# Fitting a minibinder to phosphoenolpyruvate–glycerone phosphotransferase

This site poses a problem of mixed chemistry. Its largely helical surface sets greasy methionines and isoleucines among charged and polar side chains, so a binder faces groups that tend to avoid water right beside groups that are costly to remove from it.

The target is phosphoenolpyruvate–glycerone phosphotransferase from Bacillota, and the binder is a 65-residue minibinder. All structures and binding outcomes here are computed, and none has been measured.

Target sequence: MEEFKIGDIKKIFESIRDTILKNKDYLTELDSRMGDGDLGLTMSNGFATIVDEIEKISEDDIGILLMKSGMIMANAVPSTMGTLVATAIIKAGKTVKGKQQIGLKDTIDMGSAAIDGIMQRGKAKRGEKTILDSLYPALEALQDVYKSKGTFSEAWEKAYEGAAKGVLETKKMKSVHGRAGWYAEKTVGYQDPGAMAGAFIIEGIRNYICGMST

Starting binder: EPWNFSAATPEQASQLMDIILEVLREMSGKTRAENIARYRRRSRAAGMSEEAIDQHLVLLEFVLD

This is the structural model for those sequences.
Amino acid sequence: MEEFKIGDIKKIFESIRDTILKNKDYLTELDSRMGDGDLGLTMSNGFATIVDEIEKISEDDIGILLMKSGMIMANAVPSTMGTLVATAIIKAGKTVKGKQQIGLKDTIDMGSAAIDGIMQRGKAKRGEKTILDSLYPALEALQDVYKSKGTFSEAWEKAYEGAAKGVLETKKMKSVHGRAGWYAEKTVGYQDPGAMAGAFIIEGIRNYICGMST
Amino acid sequence: EPWNFSAATPEQASQLMDIILEVLREMSGKTRAENIARYRRRSRAAGMSEEAIDQHLVLLEFVLD
Repeated sequence: MEEFKIGDIKKIFESIRDTILKNKDYLTELDSRMGDGDLGLTMSNGFATIVDEIEKISEDDIGILLMKSGMIMANAVPSTMGTLVATAIIKAGKTVKGKQQIGLKDTIDMGSAAIDGIMQRGKAKRGEKTILDSLYPALEALQDVYKSKGTFSEAWEKAYEGAAKGVLETKKMKSVHGRAGWYAEKTVGYQDPGAMAGAFIIEGIRNYICGMST
Repeated sequence: EPWNFSAATPEQASQLMDIILEVLREMSGKTRAENIARYRRRSRAAGMSEEAIDQHLVLLEFVLD
């Protein structure tokens, strides 16, 4: 079984930054239809800031590094989505506080805590056309592969597939929350930009674990 | 619903986050109130304004809850 150490966490954030940056214009385009039109810029800035700041840090507690990373996001991206992503990272970090290495089971516990945090902070649930609609399928895929005693690579490949499918399913949904919720009927037929951002975050993790794209 | 951290400079925000993390490293066996008091005491000793301390406290509270 593979494990993450502190250096892997830093490289995962680099992979997420690169994935978001590559897709910045697409995220901004999706967000422009029903939101503020800044999602690609704000997510790119947030993850770039995390990468730049944590590179300087000598830390061997994965939970502490993650909680710091989430606080950096919260300061750098004072938007609704930035706050939700920061919430996810901080709650994930709390579950692994004190650990110098984490395995697949830990990533499942982190995903559950991140989702619970987003649900509480955003007063949201699955099916309401949000980031939860990509993160939930990813979590379920991790759980299924773990139950089958699959590898880290198998689990995160399936998590990406689940997240991507979840994004497609958001086309049928009517937005409930935020600015998009004010224009809810007009959101049907389009992918949710928050769910898409979530899928790019999962893609960045998968790319590192599976040794894809550099 | 975004958090507001405008009372601190970037350097001050980094220091406050480091203080929060120090409190969290040492939180075992301490109450929520004790950890908040430790955060406030250390932040004041570092020369932070009460407004910056109060604004960043929400991050510590979020972790403690």

Each trial makes substitutions in the template, meaning the best binder so far, and is judged against it.

## Trial 1

Problem: Leu59, in binder helix 3, rests against target Met71. Does Leu59Ala reduce predicted affinity?

Solution: Yes, it reduces predicted affinity greatly, and the template stays. No reliable bound structure emerges. Alanine is probably too short to cover the methionine as leucine does.

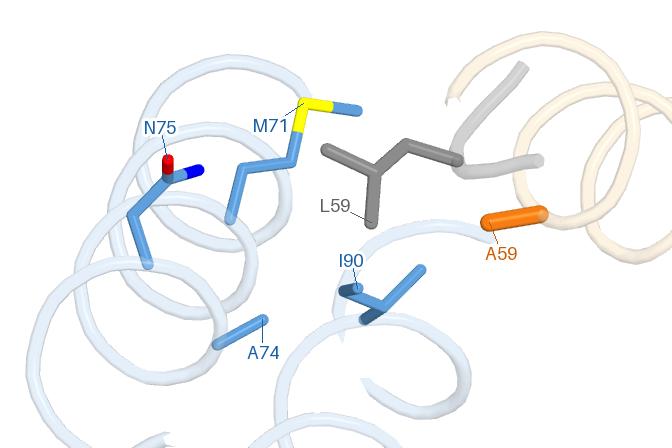
Leu59Ala laid onto the template's pose near target Met71, Ala74, Asn75 and Ile90, with the old side chain gray, the new one orange and target residues blue. Dashes in these pictures mark polar contacts in a single prediction; the text follows the consensus of the predictions, so the two can differ.

## Trial 2

Problem: Asp65, the binder's last residue, only grazes target Lys91 and Lys94. Would dropping Asp65Asn from consideration mean missing a better predicted binder?

Solution: No, drop it; predicted binding declines steeply. The variant cannot be placed with confidence. Asparagine has a similar shape but no charge, so attraction to the lysines may matter even without close contact.

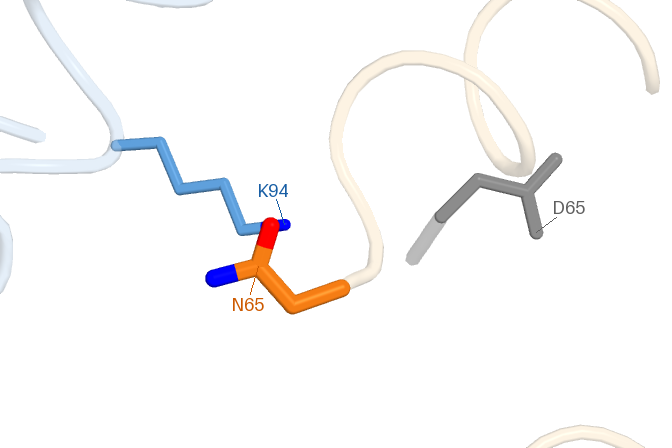
Asp65Asn laid onto the template's pose beside target Lys94.

## Trial 3

Problem: In binder helix 3, Val63 contacts target Met67 and makes a backbone hydrogen bond to target Lys94, which binder Leu64 just brushes. Does Val63Ile + Leu64Phe reduce predicted affinity?

Solution: Yes, modelled affinity seems to fall sharply, so neither is kept. No dependable pose results. The larger side chains may crowd this end of the helix, though either substitution could be responsible.

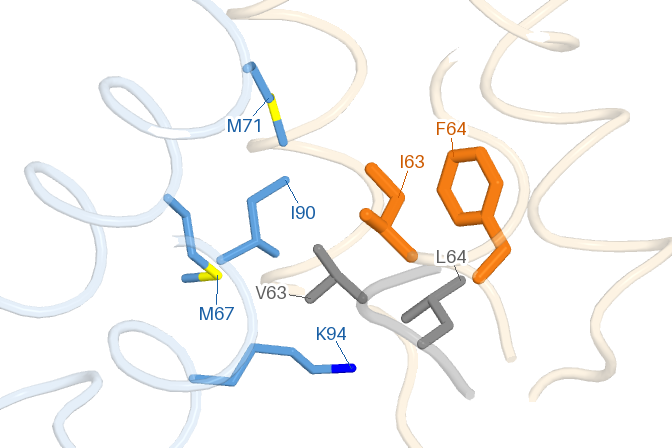
Val63Ile + Leu64Phe with target Met67, Met71, Ile90 and Lys94.

## Trial 4

Problem: Leu24, in binder helix 1, lies against target Met67 and forms a backbone hydrogen bond to target Lys97. Should we expect Leu24Lys to boost binding?

Solution: No, expect a large decline; the template stands. The binding mode becomes uncertain, plausibly because lysine puts a positive charge against a nonpolar patch and near the target's own lysines.

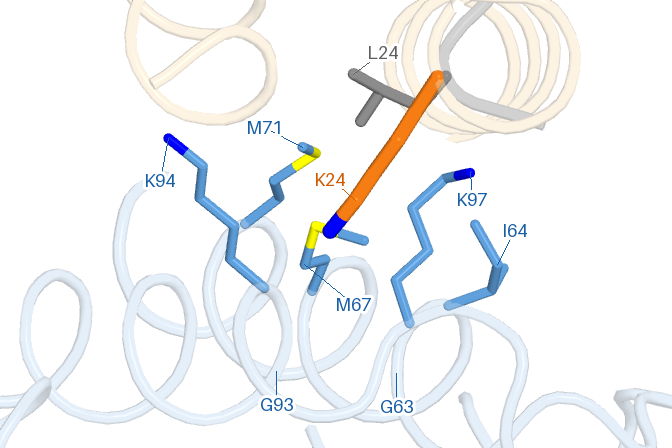
Leu24Lys laid onto the template's pose among target Ile64, Met67, Met71, Lys94 and Lys97.

## Trial 5

Problem: In binder helix 3, Leu59 covers target Met71 and Leu64 skims target Lys94. Does Leu59Pro + Leu64Phe reduce predicted affinity?

Solution: Yes, it lowers predicted affinity, and the pair is set aside. Binder Pro59 instead makes a backbone hydrogen bond to target Arg121, while binder Phe64 scarcely reaches target Lys94. Proline tends to disrupt helices and may shift the pose, but its effect is not isolated.

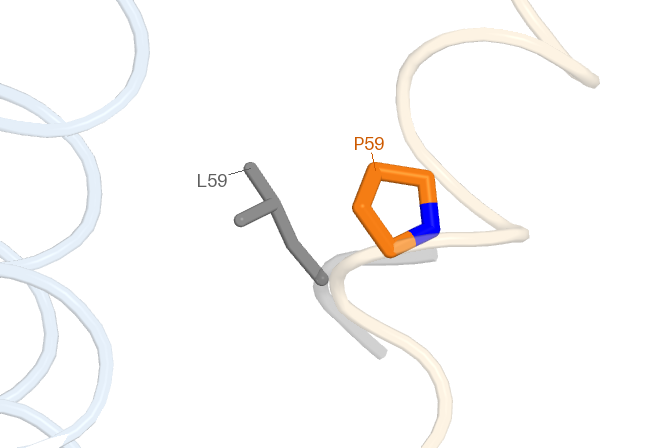
Leu59Pro, with the old binder laid onto the new pose.

## Trial 6

Problem: In binder helix 1, Leu21 leans on target Lys68, while Leu24 meets target Met67 and Lys97. Would discarding Leu21His + Leu24Lys mean missing a better predicted binder?

Solution: No, discard it; computed binding is much weaker. No trustworthy complex is obtained. Leu24Lys is very damaging alone, so this result says little about the histidine.

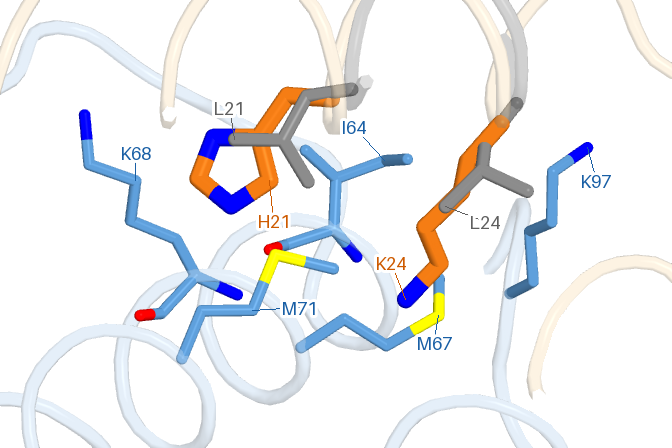
Leu21His + Leu24Lys laid onto the template's pose near target Ile64, Met67, Lys68, Met71 and Lys97.

## Trial 7

Problem: Phe5, in the binder's opening loop, sits on target Ala74 and Asn75. Does Phe5Thr reduce predicted affinity?

Solution: No, modelled affinity seems steady, and the template is unchanged. Binder Thr5 has no lasting target contact, and the loop also loses its hydrogen bond to target Arg121 and packing on target Ser79 and Ala74. Gains elsewhere may compensate: binder Ser14, Met17 and Phe62 now engage target Lys68, Asn75 and Ala74, respectively.

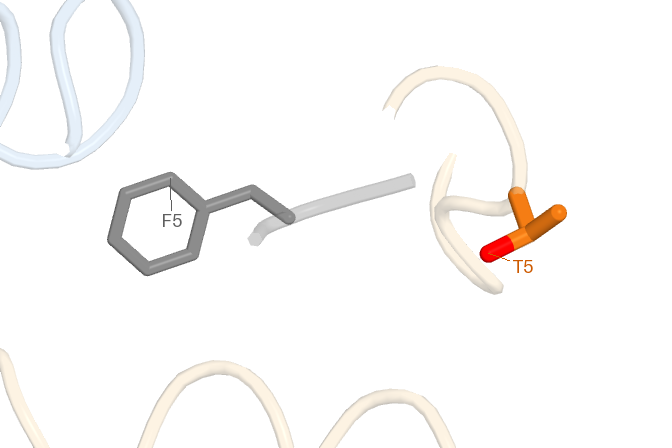
Phe5Thr, with the old binder laid onto the new pose.

## Trial 8

Problem: His56, in binder helix 3, hydrogen-bonds to target Asn75. Should we expect His56Phe to boost binding?

Solution: Yes, a large boost is predicted, and this variant becomes the template. Binder Phe56 only brushes target Asn75, while binder Met17 now settles against that residue. These contacts hardly explain so large a gain. A nonpolar ring may improve the binder's own packing.

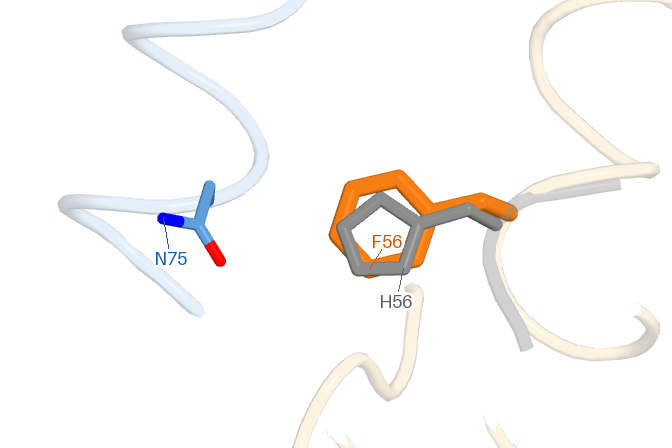
His56Phe beside target Asn75.

## Trial 9

Problem: Binder Leu59 contacts target Met71, and the binder's terminal Asp65 grazes target Lys91 and Lys94. Does Leu59Trp + Asp65Tyr reduce predicted affinity?

Solution: Yes, it cuts predicted affinity severely, and neither is retained. Binder Trp59 spreads over target Met71, Ala74 and Asn75, and binder Tyr65 skims target Lys94. Backbone hydrogen bonds from binder Leu24 to target Lys97 and binder Phe62 to target Lys91 disappear. Tryptophan may be too bulky, but the lost charge could suffice, as trial 2 suggests.

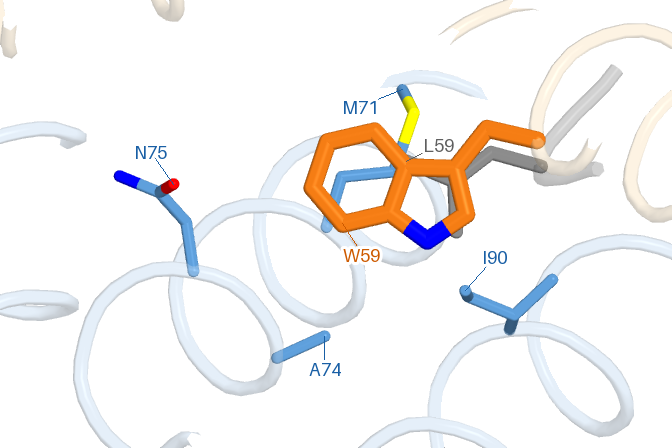
Leu59Trp with target Met71, Ala74, Asn75 and Ile90.

## Trial 10

Problem: In binder helix 1, Ser14 scarcely reaches target Lys68, while Leu24 contacts target Met67 and has a backbone hydrogen bond to target Lys97. Would dropping Ser14Asn + Leu24Val mean missing a better predicted binder?

Solution: Yes, keep it; it is predicted to bind better and becomes the template. Binder Asn14 hydrogen-bonds to target Lys68. Binder Val24 loses the backbone bond but nestles against target Met67 and Lys97. Asparagine's longer reach or valine's compact nonpolar shape could account for the gain.

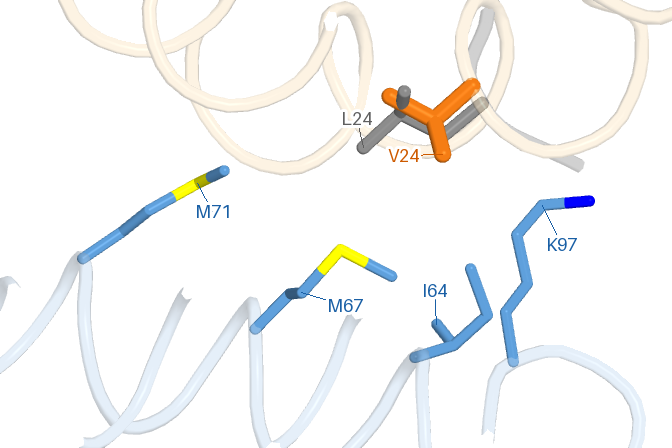
Leu24Val with target Ile64, Met67, Met71 and Lys97.

## Trial 11

Problem: Phe62, in binder helix 3, lies across target Thr87, Ile90 and Lys91, with a backbone hydrogen bond to that lysine. Does Phe62Asp reduce predicted affinity?

Solution: No, computed affinity seems steady, so the template keeps phenylalanine. Binder Asp62 retains the backbone bond, hydrogen-bonds to target Thr87 and forms salt bridges with target Lys91 and Arg121. Binder Glu1 loses its backbone bond to that arginine. The polar contacts appear to roughly repay the lost packing.

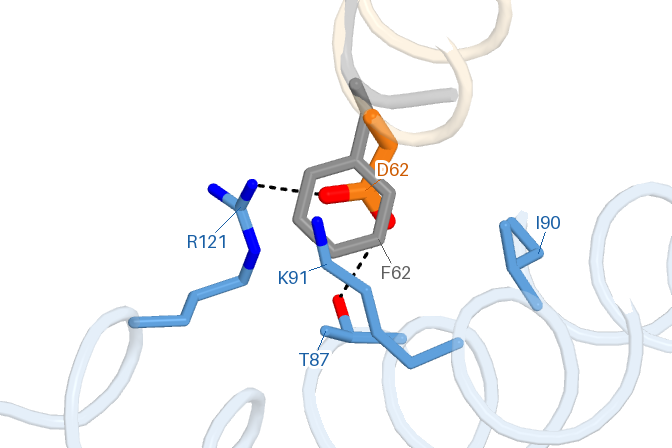
Phe62Asp with target Thr87, Ile90, Lys91 and Arg121.

## Trial 12

Problem: Pro2, in the binder's opening loop, touches target Ser79, and binder Phe56 brushes target Asn75. Should we expect Pro2Leu + Phe56Trp to boost binding?

Solution: No, expect little change; the template stays. Binder Leu2 reaches target Ser79 and Thr80, binder Trp56 rests on target Asn75, and binder Val24 gains a backbone hydrogen bond to target Lys97. Covering these polar side chains with larger nonpolar groups may offer little reward.

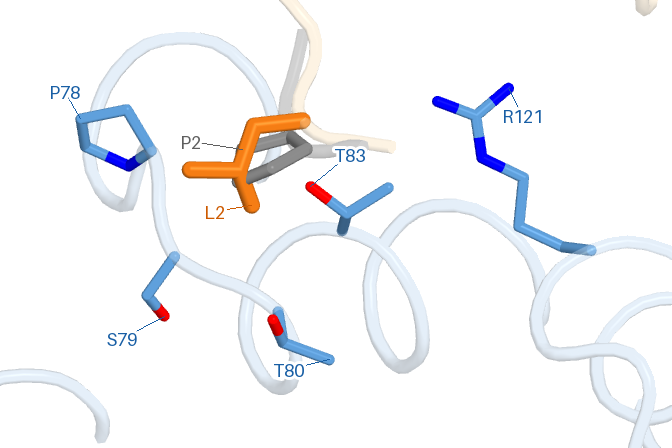
Pro2Leu with target Pro78, Ser79, Thr80, Thr83 and Arg121.

## Trial 13

Problem: In binder helix 1, Ala13 lightly touches target Asn75, and Leu21 now sits among target Ile64, Lys68 and Met71. Does Ala13Met + Leu21Arg reduce predicted affinity?

Solution: Yes, it reduces predicted affinity greatly, and the pair is rejected. No convincing bound arrangement remains. Arginine probably suits this greasy spot beside a lysine poorly, although the added bulk at binder position 13 may contribute.

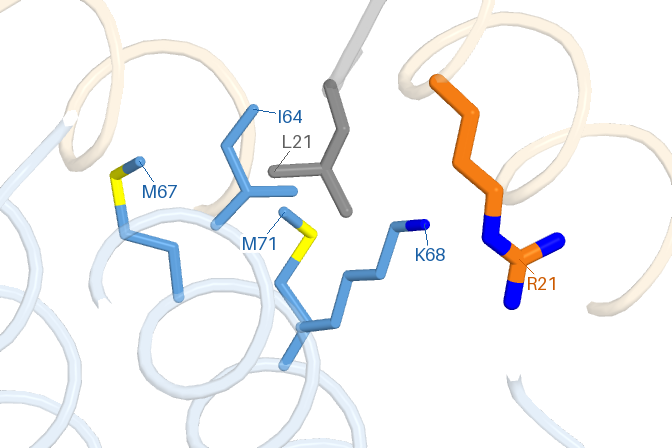
Leu21Arg with target Ile64, Met67, Lys68 and Met71.

## Trial 14

Problem: Ser28, in a binder loop, has no steady target partner, while binder Phe62 covers target Thr87, Ile90 and Lys91. Would omitting Ser28Asp + Phe62Val mean missing a better predicted binder?

Solution: Yes, keep it; modelled binding improves, and both substitutions enter the template. Binder Asp28 forms a salt bridge with target Lys97, and binder Val62 preserves phenylalanine's contacts. Target Lys97 also gains a backbone hydrogen bond with binder Val24 but loses packing with binder Met27, and binder Glu1 releases target Arg121. The new charge pair is a plausible cause, though neither substitution is tested alone.

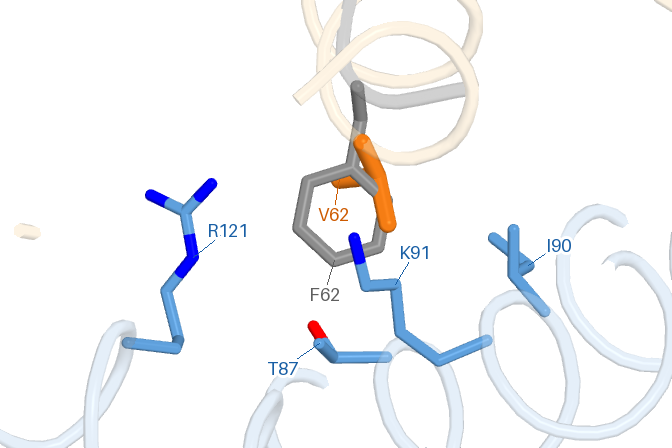
Phe62Val with target Thr87, Ile90, Lys91 and Arg121.

## Trial 15

Problem: Arg25, in binder helix 1, forms a salt bridge with target Glu59 and leans on target Ile64. Does Arg25Leu reduce predicted affinity?

Solution: No, predicted affinity seems to hold, and the template keeps arginine. Binder Leu25 loses the bridge but still meets target Ile64. Binder Phe5 and Val63 add packing with target Pro78 and Lys94, respectively. The bridge may be worth little in competition with water, or these gains may offset its loss.

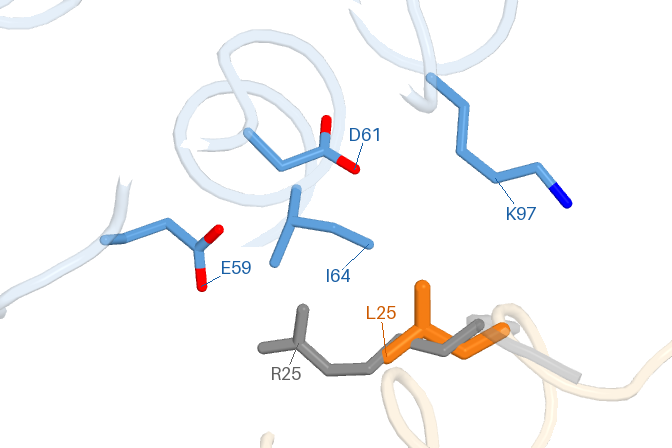
Arg25Leu with target Glu59, Asp61, Ile64 and Lys97.

## Trial 16

Problem: Met17, in binder helix 1, fits against target Lys68, Met71, Ile72 and Asn75, while binder loop residue Met27 grazes target Lys94 and Lys97. Should we expect Met17Tyr + Met27Ile to boost binding?

Solution: No, expect about the same binding; neither is carried forward. Binder Tyr17 keeps the same neighbors, now hydrogen-bonding to target Asn75. Binder Ile27 only skims target Lys97, which loses its salt bridge with binder Asp28. Gain and loss may cancel.

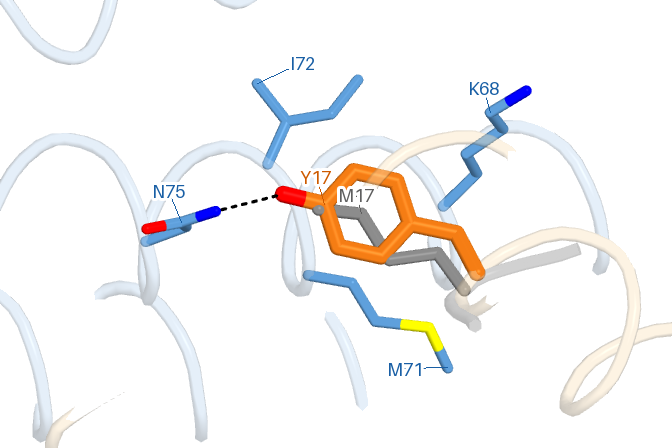
Met17Tyr with target Lys68, Met71, Ile72 and Asn75.

## Trial 17

Problem: Leu59, in binder helix 3, still rests on target Met71. Does Leu59Phe reduce predicted affinity?

Solution: No, it leaves predicted affinity about as it is, and leucine stays. Binder Phe59 reaches target Met71, Ala74 and Ile90. Binder Trp3 gains a backbone hydrogen bond to target Thr83, while binder Val62 loses contact with target Thr87. Leucine apparently supplies enough nonpolar bulk already.

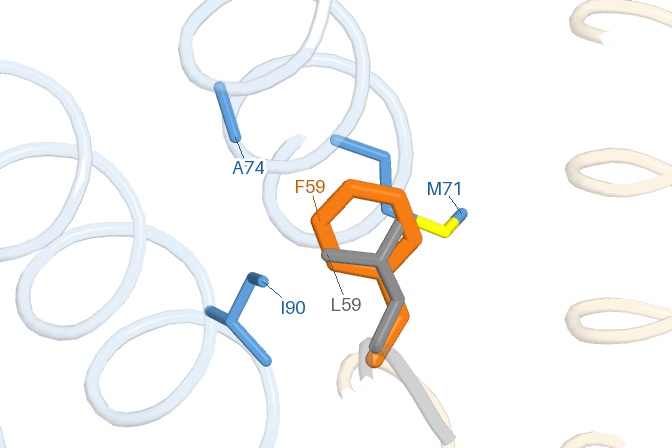
Leu59Phe with target Met71, Ala74 and Ile90.

## The overall best design

The template from trial 14 ranks best and is predicted to bind far better than the start, with a confidently modelled interface. It carries Ser14Asn + Leu24Val + Ser28Asp + His56Phe + Phe62Val.

Final binder: EPWNFSAATPEQANQLMDIILEVVREMDGKTRAENIARYRRRSRAAGMSEEAIDQFLVLLEVVLD

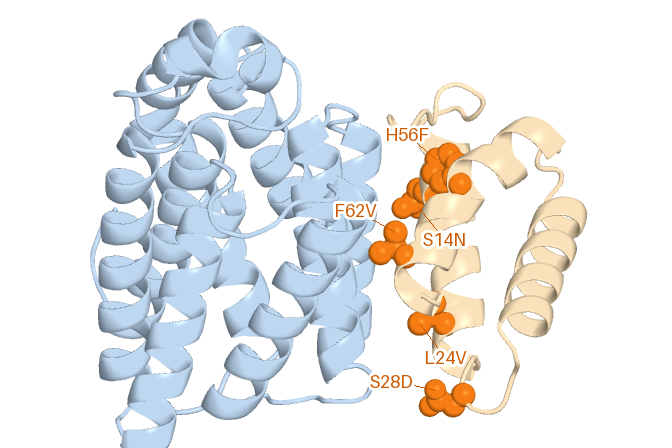
The whole final complex, with the target pale blue, the binder pale orange and side chains that differ from the start as orange spheres.

## What this target wants

The predictions favor a nonpolar center, with binder positions 17, 20, 21, 24, 59 and 63 covering the patch around target Met67 and Met71. Binder position 59 suits leucine or phenylalanine, and position 24 suits leucine or valine. At binder position 56, phenylalanine is strongly favored over histidine despite little direct contact.

Around that center, the predictions favor acidic or polar partners for the lysines: binder Asn14 and Asp18 for target Lys68, binder Asp28 for target Lys97, and binder Asp65 near target Lys91 and Lys94. Binder positions 5, 25 and 62 appear more tolerant, and extra contacts alone do not ensure a gain.

The predictions argue against shrinking binder position 59 to alanine, placing lysine at 24 or neutralizing 65. Arginine at binder position 21, proline or tryptophan at 59, and added bulk at 63 and 64 also look unfavorable, though that evidence comes only from paired substitutions.